# Fitting a minibinder to a cupin's hydrophobic helices

A helical surface rich in phenylalanine, valine and methionine offers a binder few hydrogen bonds to steer by. The problem is to match its oily contours while accommodating the polar groups around them. Here that surface belongs to a cupin type-2 domain-containing protein from the Bacteroidota/Chlorobiota group, and the binder is a 90-residue helical protein.

Target sequence: MKIAYPHTITNSEGEKIIFHGVQKEPDGDRVLVENFVTPGHGPVMHTHFLQDESLTVVKGKIAYIVQGQEAQYAGEGETIVFKRGVPHRFWNAGPDILNCIGWIKPANTIVFFLSAIYEAQNKSGKAQPETFDGAYLLTRYAQEYDLPGIPTFVKKTVMPFTYKVGLMLGKYKHFKDAPEPVIR

Starting binder: MTEEERKLLRALAVFASAFDPSGDDAEELALEIIEVFLNNPDKARELLRDFREEGVTLSSVIEQLKEFAEKRGLNEYDDSWDLLRRLFDR

Here is the predicted structure of the unmutated complex.
Amino acid sequence: MKIAYPHTITNSEGEKIIFHGVQKEPDGDRVLVENFVTPGHGPVMHTHFLQDESLTVVKGKIAYIVQGQEAQYAGEGETIVFKRGVPHRFWNAGPDILNCIGWIKPANTIVFFLSAIYEAQNKSGKAQPETFDGAYLLTRYAQEYDLPGIPTFVKKTVMPFTYKVGLMLGKYKHFKDAPEPVIR
Amino acid sequence: MTEEERKLLRALAVFASAFDPSGDDAEELALEIIEVFLNNPDKARELLRDFREEGVTLSSVIEQLKEFAEKRGLNEYDDSWDLLRRLFDR
């Protein structure tokens, strides 16, 4: 799969990401990211099992939660690092557009995964991605990414069921060039 | 396919349809899913065998569907439960 940088994605929930490029490094490629988030918006609680993520606030105020801790805040010039395996979320805690720059390392499938999630949200018009795309992405890439807010039964049973139905219905032609998931 | 396996398939179809965020007719989606398996009985049996090996039962799916519907509101629970009852006869 080839992606031309810069690569820009937007969703129906007031989030925008620009992937500026990939830097080769001895211990894994680093993808350079920039985001813009409208007030009160941000991703749900999620986990990256096989990569670290960093955001530095360029403008505005970010709030973030690491699972099991109270909300924390950061302002312009401050840097947050979310280590692999640690469930977290963040949102725009200010009245203006939140702008951050950062990186995700190693890149793995993240550029594809976030692009596909955003497109699925655009299909549904809601924060929850379109059902068949969501089932595909969260089942196929479950060793890389997790949403701890989804009940275990839904993730282990309902979503894999829905994914199989989508295969039988021919729902996944737009994923024909999807990268192979990274397996730990 | 046993009667319990047939009902399990329908419960999963209802659950998947109740999960759909688009606001489309949940009955239409559930019927589409069920029709896929009616037209592909060997694949349905294969999928249900895999779930049985993982300990998935009709009662476990129903309990989880009830919990899911209650968290989203009583009206969603009532609609999904009524849909499931109608589909058990199919």
């Amino acid at each position: 799969m080839k992606i031309a940088y810069p690569h820009t994605i937007t969703n129906s929930e007031g989030e925008k990401i620009i992937f500026h490029g990939v830097q080769k490094e001895p211990d894994g490629d680093r993808v350079l990211v920039e985001n813009f988030v409208t007030p009160g918006h941000g991703p749900v609680m999620h986990t990256h099992f096989l990569q670290d993520e960093s955001l530095t606030v360029v403008k505005g105020k970010i709030a973030y939660i690491v699972q099991g801790q109270e909300a924390q805040y950061a302002g312009e010039g401050e840097t947050i690092v979310f280590k692999r395996g640690v469930p977290h979320r963040f949102w725009n805690a200010g009245p203006d557009i939140l702008n951050c720059i950062g990186w995700i390392k190693p890149a793995n499938t993240i550029v594809f995964f976030l692009s596909a999630i955003y497109e699925a949200q655009n299909k549904s018009g809601k924060a929850q991605p379109e059902t068949f795309d969501g089932a595909y992405l969260l089942t196929r890439y479950a060793q890389e990414y997790d949403l701890p807010g989804i009940p275990t039964f839904v993730k282990k049973t309902v979503m894999p069921f829905t994914y199989k139905v989508g295969l039988m219905l021919g729902k996944y032609k737009h994923f024909k060039d999807a990268p192979e998931p990274v397996i730990r | 396919m046993t009667e319990e396996e047939r009902k399990l398939l329908r419960a999963l179809a209802v659950f998947a349809s109740a999960f759909d965020p688009s606001g489309d007719d949940a009955e239409e989606l559930a019927l589409e899913i069920i029709e896929v398996f009616l037209n592909n009985p060997d694949k349905a049996r294969e999928l249900l065998r895999d779930f049985r090996e993982e300990g998935v039962t009709l009662s476990s799916v129903i309990e989880q569907l009830k919990e899911f519907a209650e968290k989203r509101g009583l009206n969603e629970y009532d609609d999904s439960w009524d849909l499931l009852r109608r589909l058990f006869d199919r």

All structures and outcomes here are computed, with no assay behind them. Each variant is compared with its parent, the best design so far. Residues numbered above 100 belong to the target, and the rest to the binder.

## Helix 1, its loop and the Phe153 patch

The binder's loop residue Asp20 hydrogen-bonds to the target's Thr131. How would leucine in its place change engagement? Predicted engagement weakens sharply. Leucine cannot make that bond and only grazes Thr131, while Pro21 loses its hold on Lys126 and Gln128. In this parent, aspartate may help position the loop.

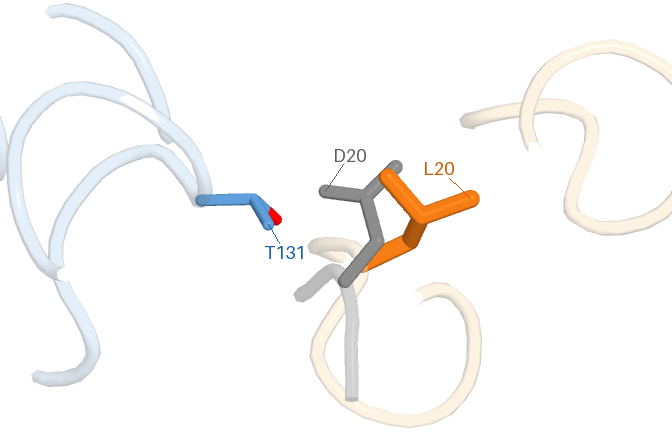
Leucine in place of Asp20 near Thr131, with the old side chain gray, the new one orange and the target blue. Only one of the repeated predictions is pictured each time, with dashes for its possible hydrogen bonds; the discussion ignores those that don't recur across predictions.

Loop residue Asn40 rests on Met168, and Gln64 of helix 4 on Phe153. How is binding affected by aspartate at 40 with serine at 64? Very negatively, in the prediction. No reliable pose emerges. A charge beside methionine or serine's short reach could be responsible.

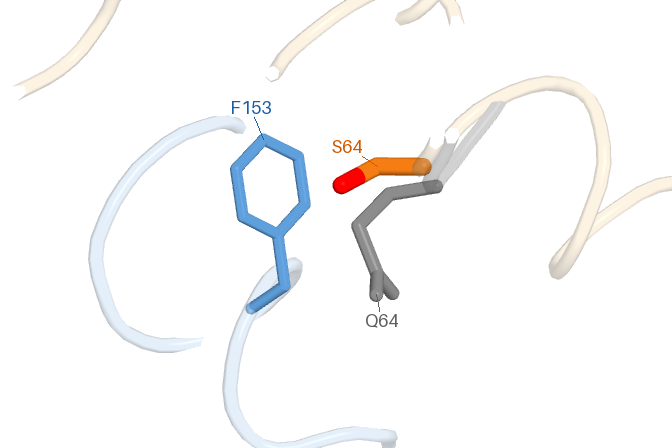
Serine in place of Gln64, with Phe153.

Phe15 of helix 1 lies against Phe153, Val154 and Val158, while Ser60 of helix 4 brushes Phe153. Would you expect methionine at 15 with phenylalanine at 60 to help? No, they should hinder engagement greatly. The model cannot place the binder confidently. Losing one ring may loosen the patch, or adding another may crowd it.

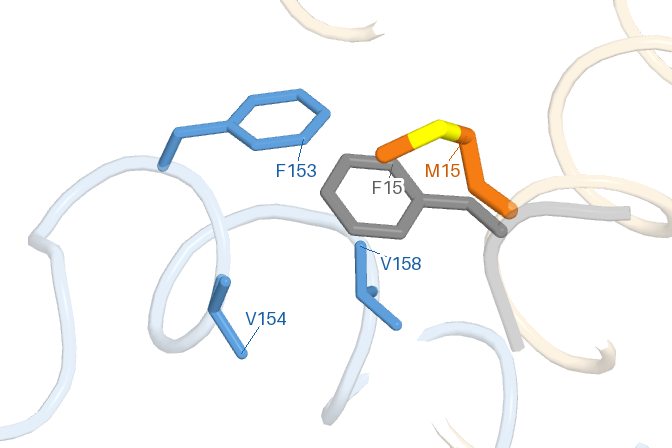
Methionine in place of Phe15, with Phe153, Val154 and Val158.

Beside Phe15, Phe19 touches Val154 and Met159, and its backbone bonds to Gln128. Ile33 of helix 2 meets Phe161 and Val165, and loop residue Val56 meets Thr157. Do methionine at 15, leucine at 19, tryptophan at 33 and histidine at 56 improve recognition? No, predicted recognition is far worse. Trp33 additionally reaches Phe132 and Thr162, but Met15 misses Val154. Extra bulk need not mean better fit, though no single mutation can be blamed.

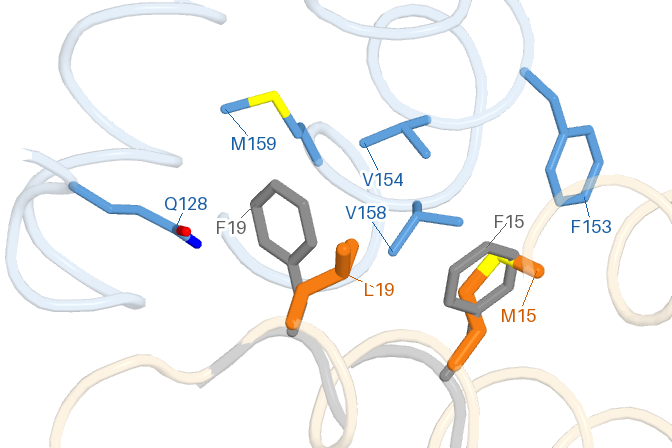
Leucine in place of Phe19 and methionine in place of Phe15, with Gln128, Phe153, Val154, Val158 and Met159.

How would leucine in place of Phe19 change engagement when paired with arginine in place of Lys71, a helix 4 residue with no steady contact? Predicted engagement strengthens, and this variant becomes the parent. Leu19 keeps the Gln128 bond and Val154 contact, trading Met159 for Val158, while Arg71 skims Pro151. Leucine may nest better among the valines, but the credit is shared.

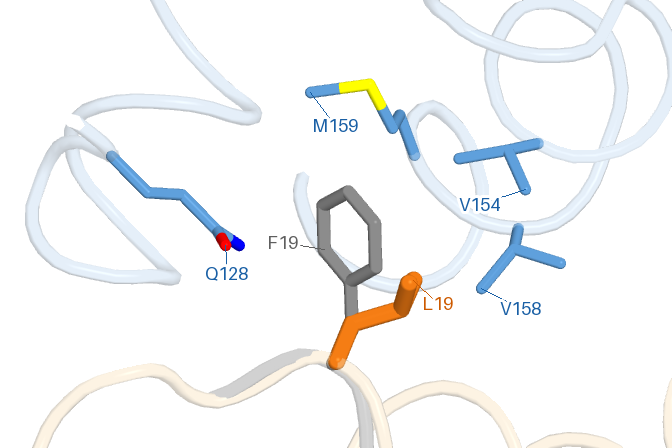
Leucine in place of Phe19, with Gln128, Val154, Val158 and Met159.

## Across the face from Phe132 to Phe161

Loop residue Pro21 touches Ser124 and Gln128 and bonds to Lys126 through its backbone. Leu29 of helix 2 covers Phe132, Ile33 meets Phe161 and Val165, and Lys43 of helix 3 meets Met168. How is binding affected by histidine at 21, asparagine at 29, tryptophan at 33 and valine at 43? Predicted binding suffers badly, with no dependable pose. Polar asparagine against Phe132 and crowding by tryptophan are both plausible causes.

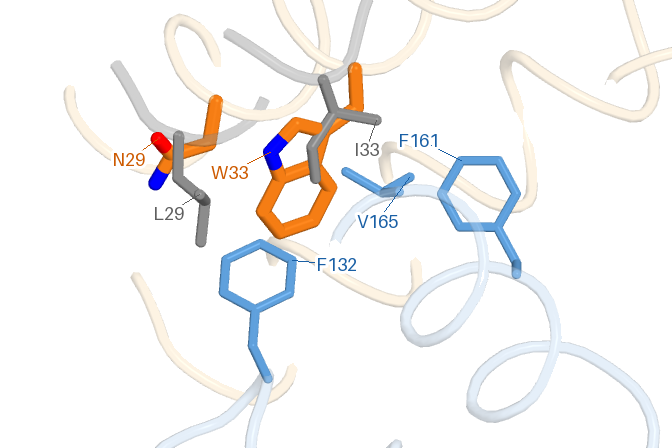
Tryptophan in place of Ile33 and asparagine in place of Leu29, with Phe132, Phe161 and Val165.

Leu12 of helix 1 sits on Phe161, and Val56 on Thr157. Would you expect tyrosine at 12 with alanine at 56 to help? No, they should be a large setback. Tyr12 adds Val165 and a hydrogen bond to Thr162, and Asp50 pairs with Lys164. However, Ala56 hardly reaches the target, Phe15 leaves Phe153 and Val154, and Ala16 leaves Phe161. Tyrosine may be wedging helix 1 away.

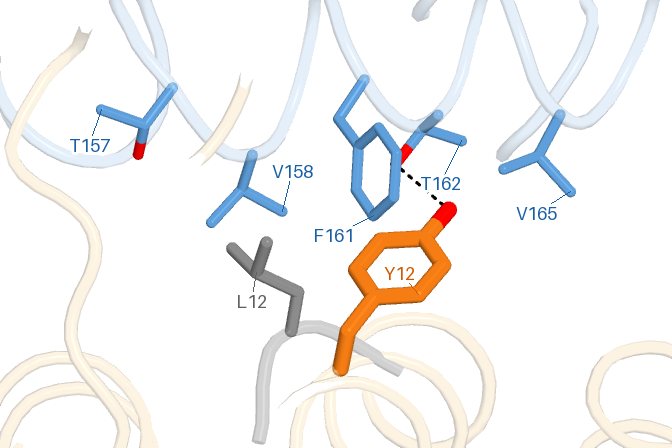
Tyrosine in place of Leu12, with Thr157, Val158, Phe161, Thr162 and Val165.

Does tyrosine in place of Leu29, which covers Phe132, improve recognition? No, modelled recognition worsens. Tyrosine still lies on Phe132, so the contacts do not explain the decline.

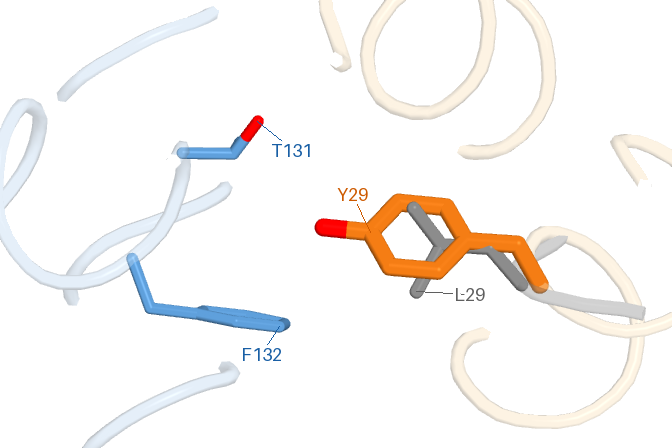
Tyrosine in place of Leu29, with Thr131 and Phe132.

Ala13 of helix 1 grazes Phe161, Leu19 holds Gln128, Val154 and Val158, Pro21 meets the Lys126 loop, and Val61 of helix 4 touches Phe153. How would valine at 13, phenylalanine at 19, glutamate at 21 and phenylalanine at 61 change engagement? Predicted engagement falls steeply, and the pose is uncertain. The starting binder accommodated Phe19, so the other mutations or their combination seem likelier causes.

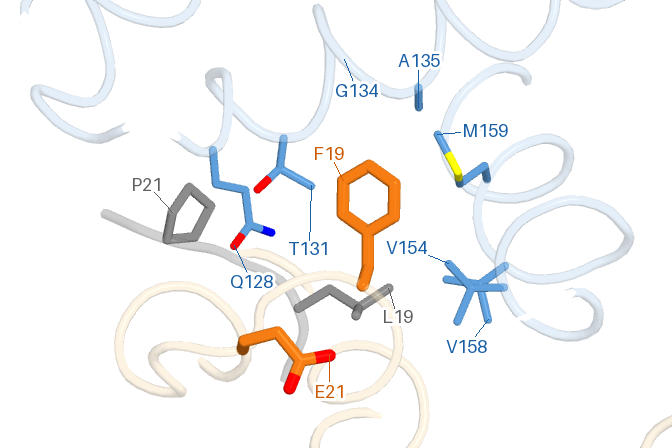
Phenylalanine in place of Leu19 and glutamate in place of Pro21, with nearby residues including Gln128, Thr131, Val154 and Val158.

Phe15 and Leu19 share Val154 and Val158, Val56 touches Thr157, and Arg71 skims Pro151. How is binding affected by serine at 15, valine at 19, histidine at 56 and tryptophan at 71? Very negatively, by the model's estimate. His56 bonds to Thr157, Trp71 settles on Pro151 and Phe68 reaches Val154, but Ser15 loses Val154 and Val19 loses Val158. The additions apparently cannot offset thinner packing from helix 1.

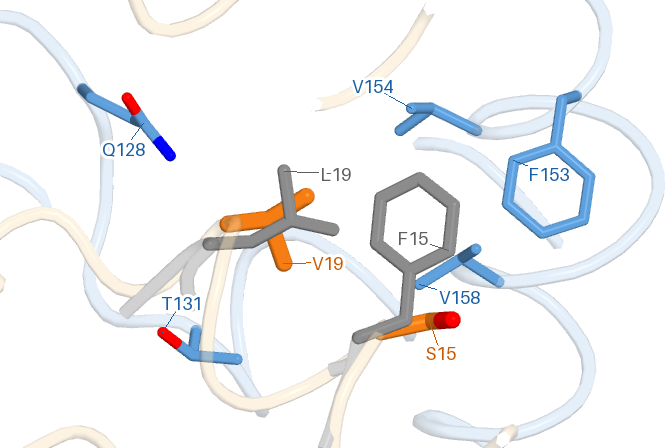
Valine in place of Leu19 and serine in place of Phe15, with Gln128, Thr131, Phe153, Val154 and Val158.

## Helix 2 and the loop before it

Phe37 of helix 2 contacts Phe161, Val165 and Met168. Would you expect leucine in its place to help? Yes, it should, and this variant becomes the parent. Leu37 keeps Phe161 and Met168 but releases Val165. Asn40 leaves Met168, while Asp50 forms a salt bridge with Lys164. The smaller hydrophobe may let the helices settle together more comfortably.

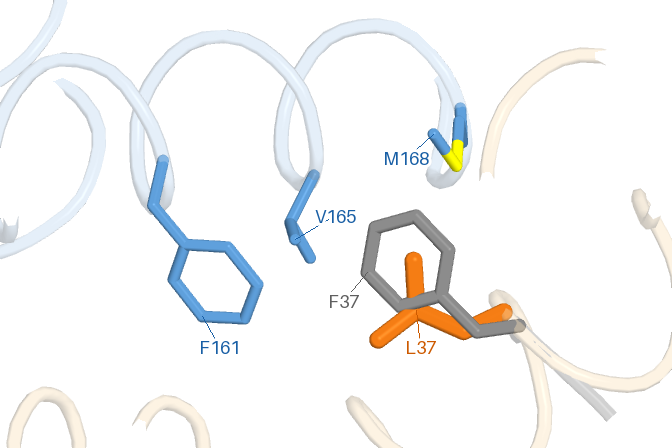
Leucine in place of Phe37, with Phe161, Val165 and Met168.

Leu12 rests on Phe161, and Pro21 against the Lys126 loop. Does aspartate at 12 with alanine at 21 improve recognition? No, computed recognition is much poorer, with no trustworthy pose. Burying a carboxylate against an aromatic ring is probably costly, although alanine may contribute.

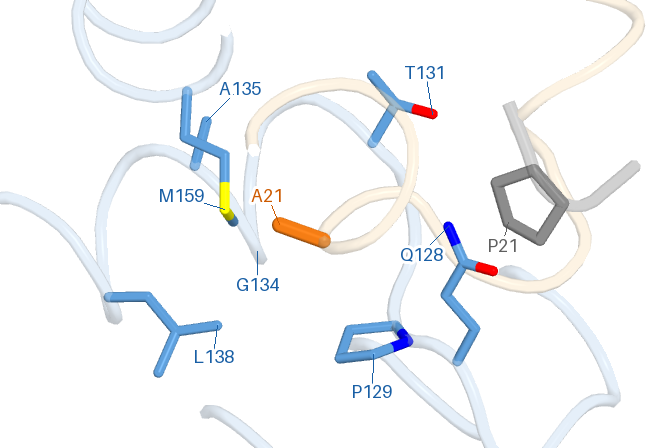
Alanine in place of Pro21, overlaid on the parent's pose, with nearby residues including Gln128, Pro129 and Thr131.

Loop residue Ser22 brushes Lys126, Leu37 contacts Phe161 and Met168, Val56 meets Thr157, and Arg71 skims Pro151. How would aspartate at 22, arginine at 37, isoleucine at 56 and lysine at 71 change engagement? Predicted engagement weakens greatly, and the binder finds no convincing position. Arginine's charge amid hydrophobic residues is the leading suspect.

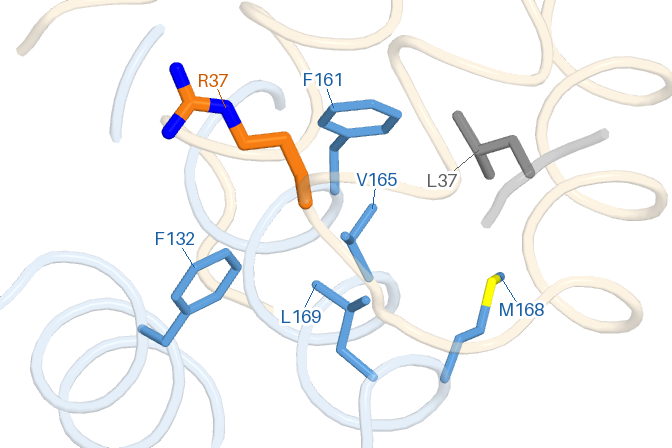
Arginine in place of Leu37, overlaid on the parent's pose, with Phe132, Phe161, Val165, Met168 and Leu169.

Asp20 bonds to Thr131, and Gln64 touches Phe153. In helix 2, Val36 meets Met168 and Leu169, while Leu38 has no steady contact. How is binding affected by leucine at 20, alanine at 36, glutamate at 38 and asparagine at 64? Positively, in the prediction, and all four pass into the new parent.

Leu20 grazes Gln128 and Thr131, Ala36 keeps only Leu169, Glu38 stays off the target, and Asn64 retains Phe153. Asp24 gains a salt bridge with Lys126, Pro21 shifts from Ser124 onto Lys126, and Leu29 adds Thr131, while Ala16 leaves Phe161 and Leu19 leaves Val158. The binder seems to reseat itself. Leucine at 20 fared badly alone in the starting binder, so its effect may depend on context.

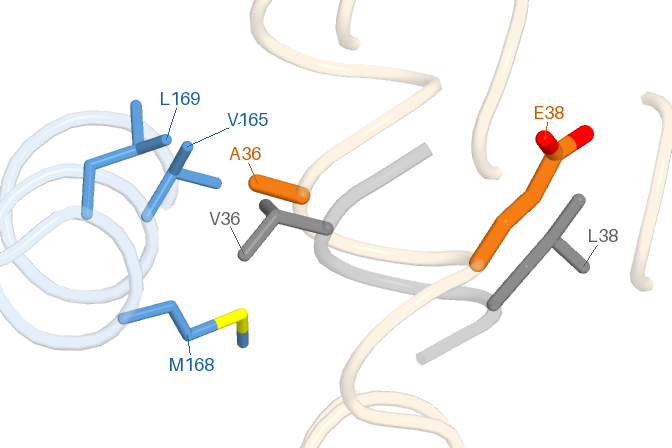
Alanine in place of Val36 and glutamate in place of Leu38, with Val165, Met168 and Leu169.

## Around Lys126 and Lys164

Pro21 now lies against Lys126 and Gln128, while Asp25 in the same loop has no steady partner. Would you expect threonine at 21 with glutamate at 25 to help? No, they should hinder engagement. Thr21 only brushes Lys126, and Glu25 remains free. Leu20 gains Ser124 and a backbone bond to Lys126, but the Asp24 salt bridge and Leu19's bond to Gln128 disappear. The rearranged loop may fit less well.

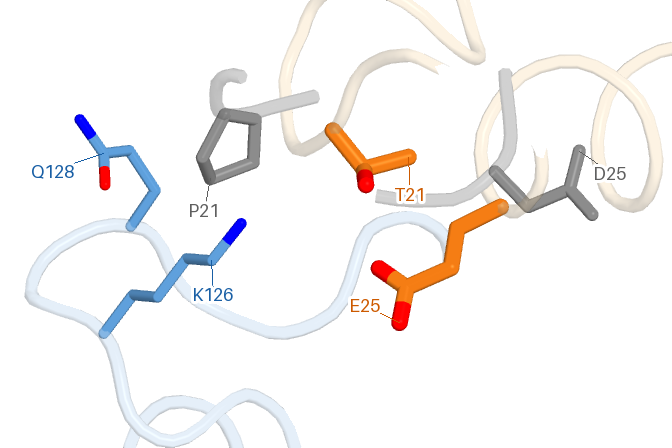
Threonine in place of Pro21 and glutamate in place of Asp25, with Lys126 and Gln128.

Asp50 of helix 3 pairs with Lys164. Does glutamate in its place improve recognition? No, predicted recognition is about the same, and the parent stays. The salt bridge persists, and Arg71 settles on Pro151. The flexible lysine can presumably reach either carboxylate.

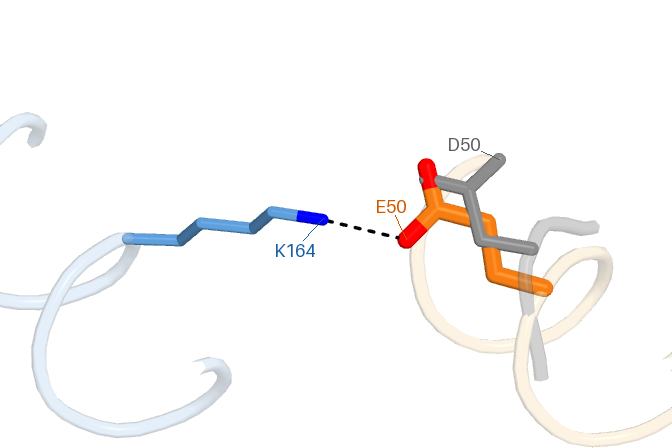
Glutamate in place of Asp50, with Lys164.

How would tyrosine in place of Pro21, which touches Lys126 and Gln128, change engagement? Modelled engagement is essentially unchanged, so proline is kept. Tyr21 merely grazes Thr131 and the Asp24 bridge is lost, but Ala16 gains Phe161 and Thr162, perhaps compensating. Neither the proline nor that bridge appears indispensable.

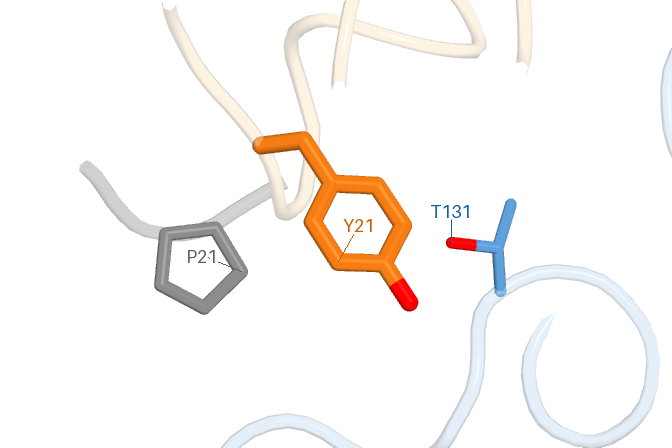
Tyrosine in place of Pro21 near Thr131, with the parent overlaid on the variant's pose.

Leu47 of helix 3 leans on Phe161 and Lys164. How is binding affected by proline in its place? Negatively, the model predicts. Pro47 loses Phe161 and scarcely reaches Lys164, although Phe51 picks up Thr157. Proline offers less hydrophobic reach and, lacking a backbone NH, may distort the helix.

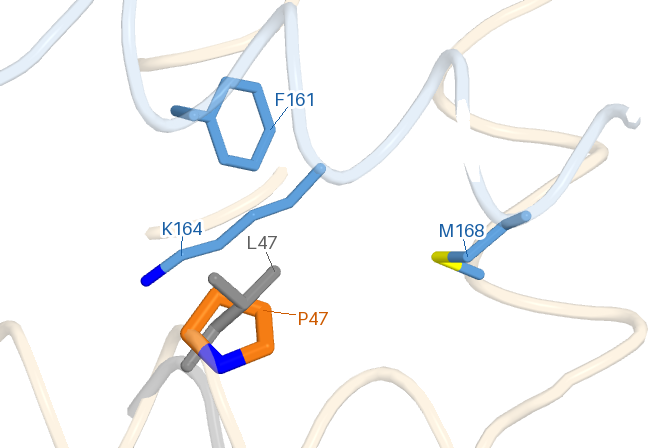
Proline in place of Leu47, with Phe161, Lys164 and Met168.

## The whole interface

The best design carries Leu19, Leu20, Ala36, Leu37, Glu38, Asn64 and Arg71. Its interface is modelled confidently, and it is predicted to bind far better than the starting binder.

Final binder: MTEEERKLLRALAVFASALLPSGDDAEELALEIIEALENNPDKARELLRDFREEGVTLSSVIENLKEFAERRGLNEYDDSWDLLRRLFDR

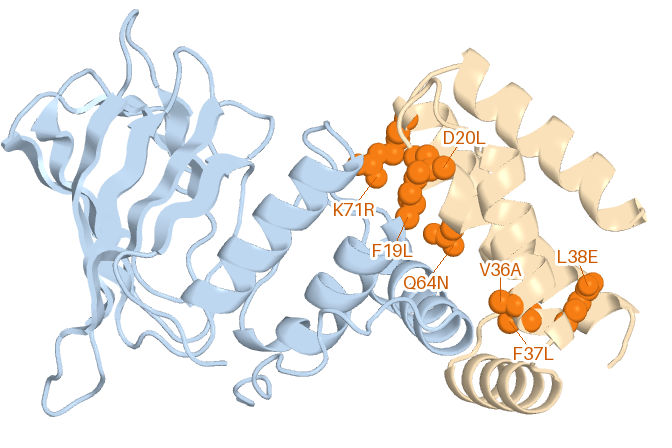
The final complex, with the target pale blue, the binder pale orange and mutated side chains as orange spheres.

The predictions favor moderately sized hydrophobes around the target's Phe161, supplied by the binder's Leu12, Ile33, Leu37 and Leu47, alongside Phe51. They also favor Phe15 across Phe153, Val154 and Val158, Leu19 beside Val154 with its backbone bonded to Gln128, and leucine over tyrosine at 29 against Phe132. Acidic residues suit the edges: aspartate or glutamate at 50 for Lys164, Glu32 for Lys171 and, optionally, Asp24 for Lys126.

The predictions discourage proline at 47 and, on evidence from combined mutations only, charge at 12 or 37, added bulk at 12 or 33, and replacement of Phe15 or Val56. On this surface, a comfortable hydrophobic fit appears to matter more than extra contacts.